Q: The target is a DUF2267 domain-containing protein from Corynebacterium, possibly just one domain of it: MANLSQLLEQPTRDAVVADLAAFAEDTIASQSGLTGMALKGTVAAAKKVDGAVVAKGIGKLLPDILGDLQPYWQDFEASGQTDFGAFLQPRAQDVTDSIMAVADRNAESINVAALSKAYSSLRGKAAKFVTPVVPELGRIIAAHM

The starting minibinder is: MGYFILLIILLFLSENYKGSKKFERRLEKLEEILAAADDENEEETMELAAEEIEEMVEIVASN

Here is the predicted structure of the unmutated complex.
Amino acid sequence: MANLSQLLEQPTRDAVVADLAAFAEDTIASQSGLTGMALKGTVAAAKKVDGAVVAKGIGKLLPDILGDLQPYWQDFEASGQTDFGAFLQPRAQDVTDSIMAVADRNAESINVAALSKAYSSLRGKAAKFVTPVVPELGRIIAAHM
Amino acid sequence: MGYFILLIILLFLSENYKGSKKFERRLEKLEEILAAADDENEEETMELAAEEIEEMVEIVASN
């Protein structure tokens, strides 16, 4: 019985984080219009400060995300299915809720009230945009198992 | 995915926050943009939020 926590061992951990970061950046790079240009500009600006900003953010969340996905992985293995992404698709809202809870726990360290408020407002918008990408998140994770 | 990457960048900014009035002004604008959001203006909201977060990043970068 495999445990998703094995993905936290190097060099696998770095490979998983890199794949997730690439997927996130590719998703916004494919976005058109003024919104797509604004997102690319913001990511580019952040990368000038720290080239690994996206990867570091994902890496910070990854241990807890894998912990929350573990019950889904166990159910997937028991189901006999072969595509974890397809397995997660009908469960995508529940998975989204778990991902957002992980982000919320990391945001508890914010000590500035204005930042905490901005996080909460942005978080309220973010959840529904996570749900569509849950299957690909699952496929990326499964590819390293 | 757009809003989630903005969340990651905001968490990054929270670790690098230095308490400038320029930064706080951008946070206030961001909160106003997000508070005015609804389903009818979602793309405009995301665009404007991204632009304010970019300005915050530039403030952190410039010290």

Where do they meet?

A: The binder's first helix lays hydrophobic side chains against target helices bearing L39, T42, V43, Y119, L122 and F129. Its second helix runs past target A114 to L122, and its third past L34 to A46. Target K60, K125 and K128 form salt bridges. All structures and binding outcomes here are predictions from computer models, not measurements.

Q: What does the first round's substitution, Y3F, do to the binder?

A: It is predicted to be harmless. Either ring rests against target L122, K125, A126 and F129, suggesting that the hydroxyl adds little. The starting sequence remains the working design.

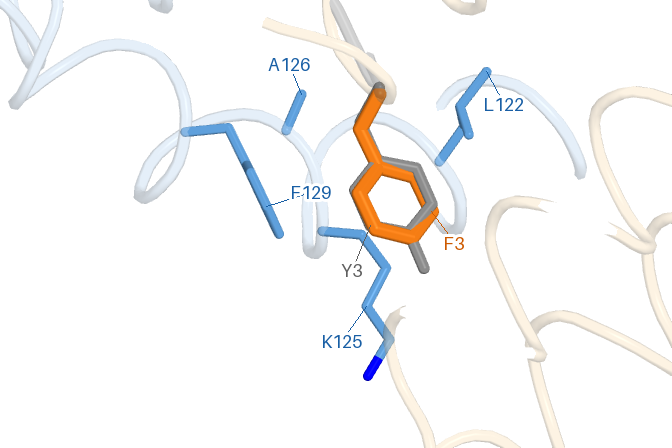
Y3F beside target L122, K125, A126 and F129, with the old side chain gray, the new one orange and target residues blue. Throughout, dashed lines are the polar contacts of just the one model drawn; the text follows the consensus of the predictions, so the two can differ.

Q: And L6A, in the same helix?

A: The predicted effect is strongly negative. Leucine reaches target L39, T42 and L122, whereas alanine reaches only L122, and binder M46 also loses target F129. The smaller side chain probably leaves a hydrophobic gap, so L6 stays.

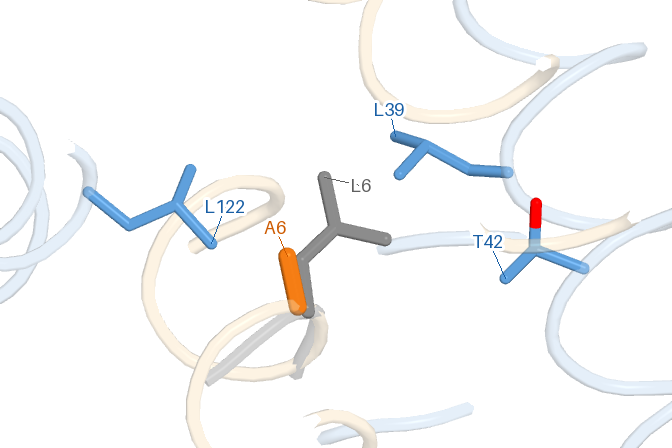
L6A with target L39, T42 and L122.

Q: What about L10I/E31A/A50F?

A: The set is predicted to impair binding severely and is dropped. No reliable complex emerges, so only the old contacts are known: L10 with target A118, Y119 and L122, E31 with K117, and A50 with A38, L39 and T42. Phenylalanine may crowd the alanine's place, but no substitution is isolated.

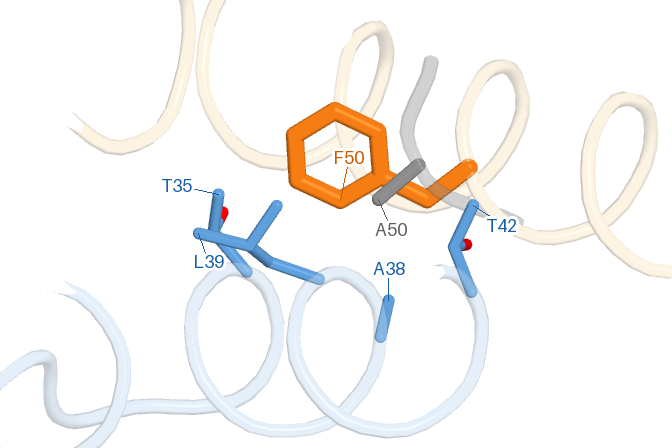
A50F with target T35, A38, L39 and T42.

Q: How does E54K, in the third helix, fare?

A: Predicted affinity is higher, and E54K enters the working design. Both side chains lie against target G41, T42 and A45, so the contacts do not explain why reversing the charge helps.

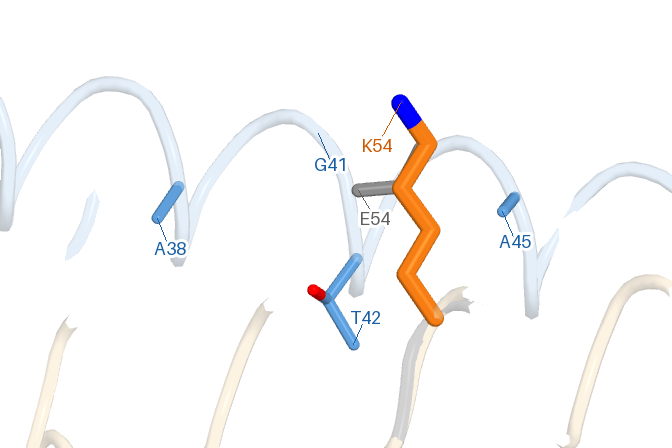
E54K with target A38, G41, T42 and A45.

Q: What happens with L11F?

A: Predicted binding is essentially unchanged, and leucine stays. The ring keeps target A107 and Y119 and adds N106 and I110, but binder L6 and L10 lose target L122. Gains and losses may cancel.

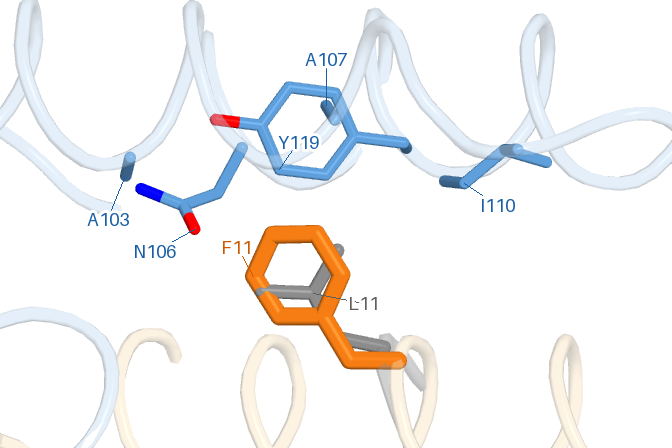
L11F with target A103, N106, A107, I110 and Y119.

Q: And F4R/L6V/M46L/A50Q together?

A: They are predicted to be very harmful, with no dependable placement of the binder, and are discarded. F4 ordinarily sits against target I99, M100 and V130, a nonpolar setting likely to disfavor arginine. L6, M46 and A50 all meet target L39, so that patch changes too, and blame cannot be assigned.

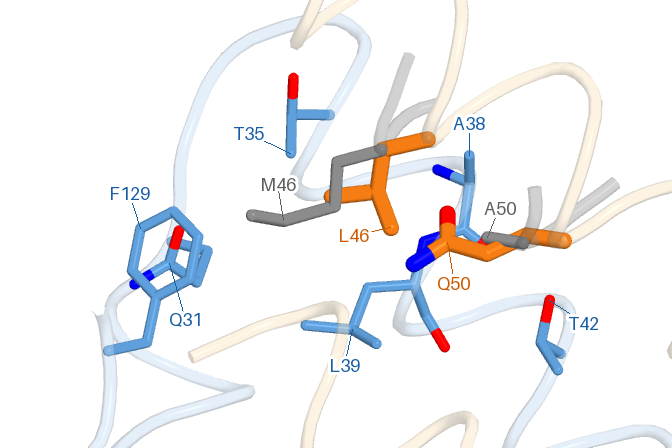
A50Q and M46L with target T35, A38, L39, T42 and F129.

Q: What comes of L11P/F12H/D39E?

A: Predicted affinity is much lower, so none is kept. Position 11 trades target A107 and Y119 for I110. Position 12 retains target V53 but loses V49 and D50, and the loop's salt bridge from position 39 to target K128 disappears. Proline may also distort the first helix.

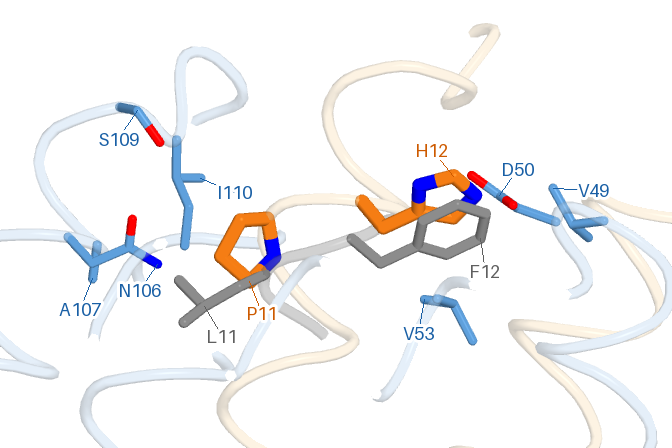
F12H and L11P with target V49, D50, V53, A107 and I110.

Q: How about M1Y/F4Y/E15V/K54A?

A: The predicted effect is sharply negative, and the set is left behind. The model cannot settle on a bound arrangement. Valine cannot make E15's salt bridge to target K60, and tyrosines may fit poorly where M1 meets target A24, T27 and V133 and F4 meets I99. Losing K54 could also contribute.

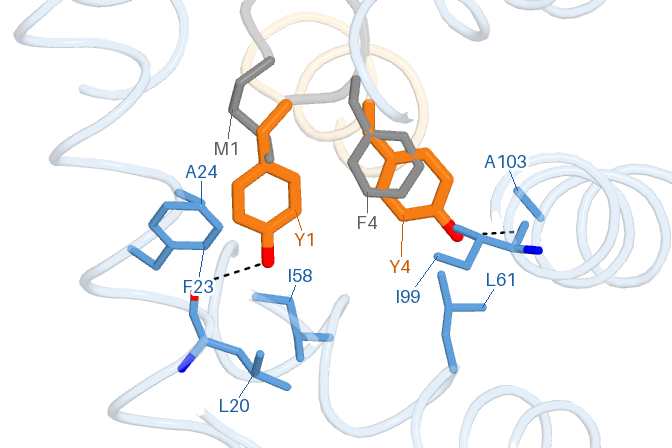
F4Y and M1Y with target F23, A24, L61 and I99.

Q: What does I9L/L11F/E31L/E43D do?

A: It is predicted to be neutral and is not adopted. F11 spreads onto target A103, N106 and I110, while L9 gives up V43 and A46. L31 exchanges a hydrogen bond to target S121 for contact with A114 and A118. D43 preserves the backbone hydrogen bond with target T35.

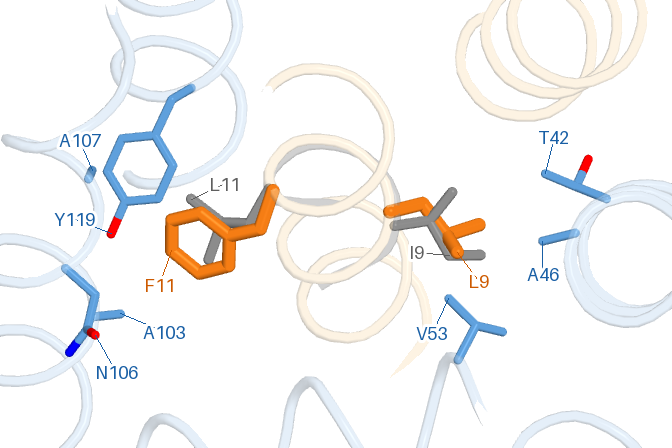
L11F and I9L with target T42, A46, A103, A107 and Y119.

Q: And M46F alone?

A: It is predicted to impair binding, so methionine remains. The ring holds target T35 and L39 but misses F129, and binder I5 shifts away from target V43 and V54. A flexible side chain may suit this space better.

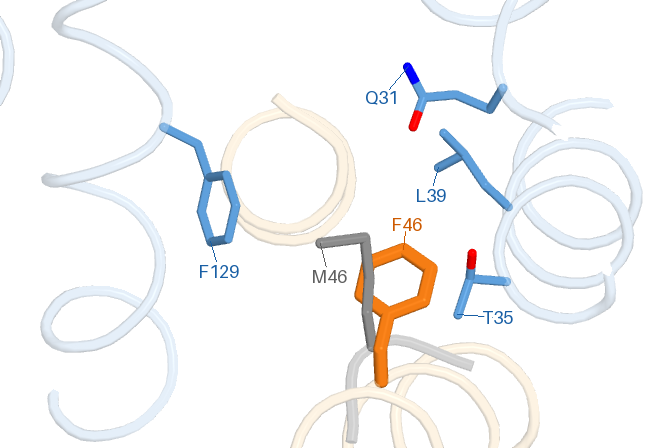
M46F with target Q31, T35, L39 and F129.

Q: Where does Y3F/L7I/E31N lead?

A: It is predicted to improve binding, and all three join the working design. F3 keeps the tyrosine's partners, and I7, like leucine, meets target Y119, L122 and R123. N31 replaces the hydrogen bond to target S121 with bonds to the backbone of A114 and A118. That amide is a plausible contributor, though it is not tested alone.

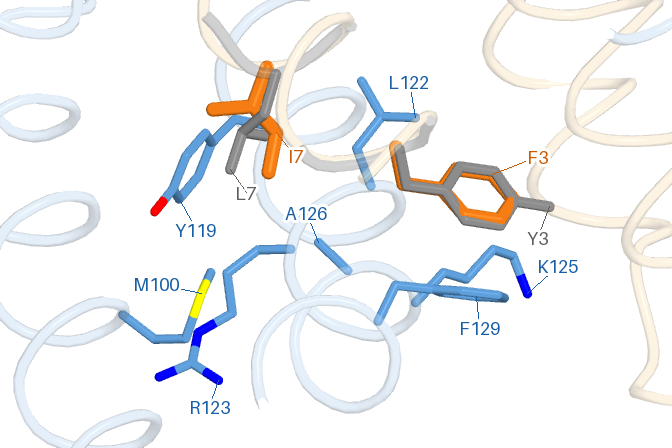
Y3F and L7I with target Y119, L122, R123, A126 and F129.

Q: What of S14L/E15L/L27F/K54Y?

A: Predicted binding falls steeply, with no trustworthy complex, and the set is rejected. Leucine cannot sustain E15's bridge to target K60. The other substitutions add bulk where S14 grazes target I110 and L115, L27 meets A114 and L115, and K54 meets G41, T42 and A45. Any could be responsible.

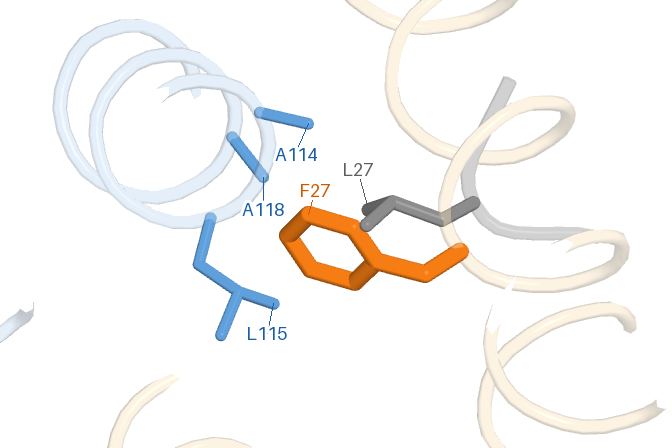
L27F with target A114, L115 and A118.

Q: And L11F/A35D/E43D/E47R?

A: The combination is predicted to be helpful and is carried forward. Where A35 has no lasting partner, D35 forms a salt bridge with target K117. D43 adds another hydrogen bond to target T35, while R47 stays against L34 and T35. F11 extends to target A103, N106 and Y119. L11F alone is neutral in an earlier background, so the new polar contacts may matter, but the credit cannot be divided.

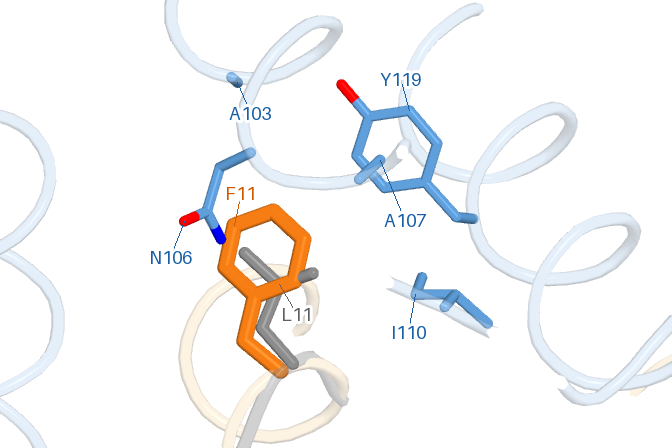
L11F with target A103, N106, A107, I110 and Y119.

Q: How does I9L/E42D/V57I compare?

A: Predicted affinity is about level, and the working design stands. D42 bridges to target K125 as well as K128, L9 loses A46, and I57 matches valine's contacts with A45 and A46. The added salt bridge brings no evident net benefit.

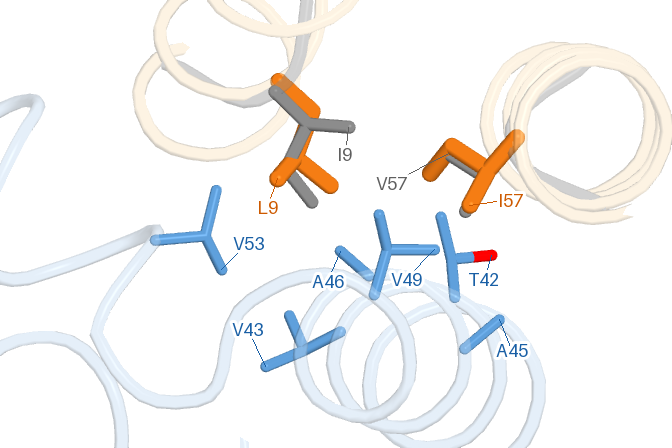
I9L and V57I with target T42, V43, A45 and A46.

Q: What about I9L/S14A/D38N?

A: These are predicted to be harmless, but are not kept. L9 swaps target A46 for V53, A14 settles against I110, and N38, previously without a steady partner, brushes K125. Binder F23 loses target L115, perhaps offsetting these small gains.

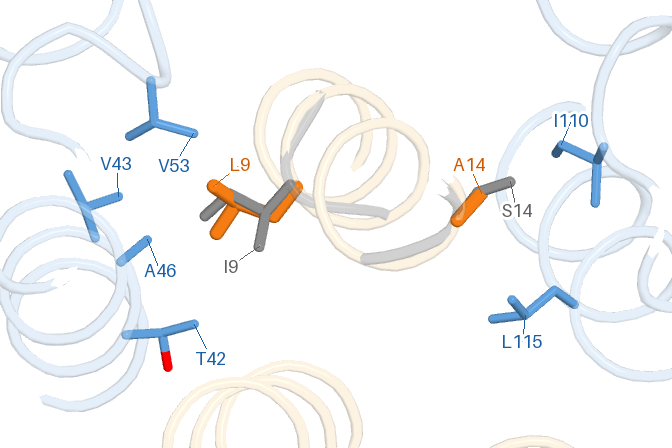
I9L and S14A with target T42, V43, V53, I110 and L115.

Q: And I9L by itself?

A: The prediction hardly moves, so isoleucine stays. Leucine retains target T42 but loses V43 and A46, while other binder residues gain target L122 and lose L115. Either isomer seems acceptable.

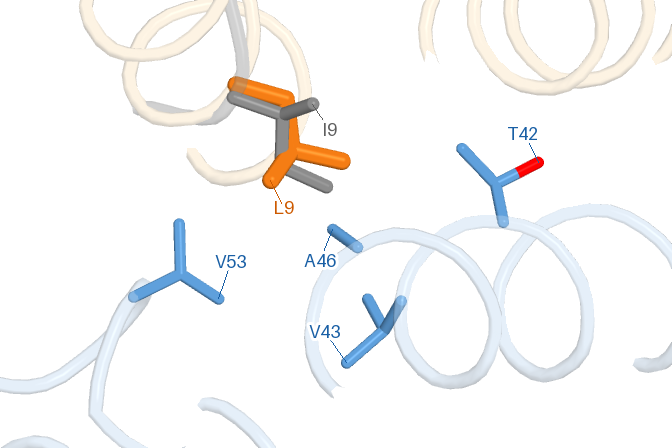
I9L with target T42, V43, A46 and V53.

Q: What does D43E/E51I/K54E do?

A: The predicted effect is neutral, and nothing is adopted. E43 keeps only the backbone hydrogen bond with target T35. Position 51 still skims target A38 and T42, and position 54 keeps its partners. Lysine's earlier advantage may depend on context or be masked by the other substitutions.

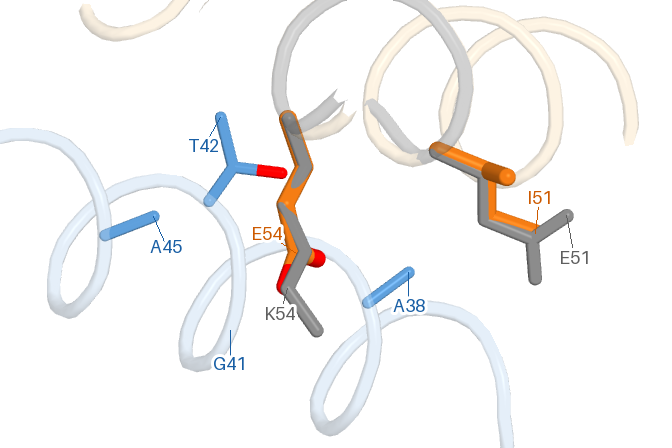
K54E and E51I with target A38, G41, T42 and A45.

Q: Which design is best overall?

A: The one carrying Y3F/L7I/L11F/E31N/A35D/E43D/E47R/E54K, with a confidently modelled interface and far higher predicted affinity than the start: MGFFILIIILFFLSENYKGSKKFERRLEKLNEILDAADDENEDETMRLAAEEIKEMVEIVASN

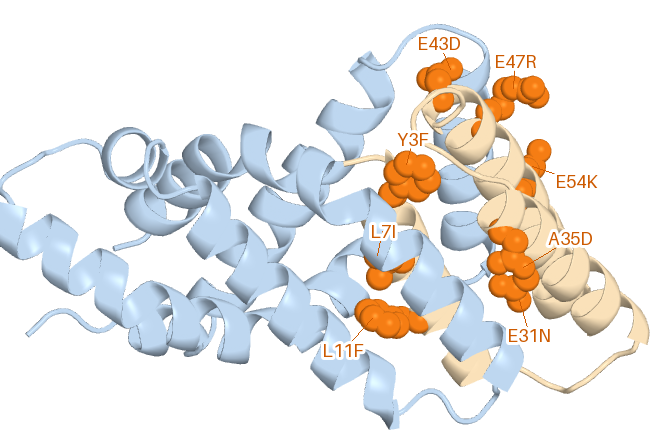
The final complex, with the target pale blue, the binder pale orange and side chains that differ from the start as orange spheres.

Q: What does this target want from a binder?

A: The predictions favor a hydrophobic first helix: aromatic rings at binder positions 3, 4 and 12, aliphatic side chains at 5, 7, 9 and 10, and leucine or phenylalanine at 11. Single substitutions most clearly support L6 and the flexible M46, both against target L39.

Around this core, the favored design places N31 against the target backbone at A114 and A118, and D43 against T35. Acidic binder residues 15, 35 and 42 pair with target K60, K117 and K128. Lysine at binder 54 is predicted to help in one background.

The predictions argue against alanine at binder 6 and phenylalanine at 46. Bulk at 50, arginine or tyrosine at 4, proline at 11 and loss of E15 also look risky, though each appears only alongside other substitutions.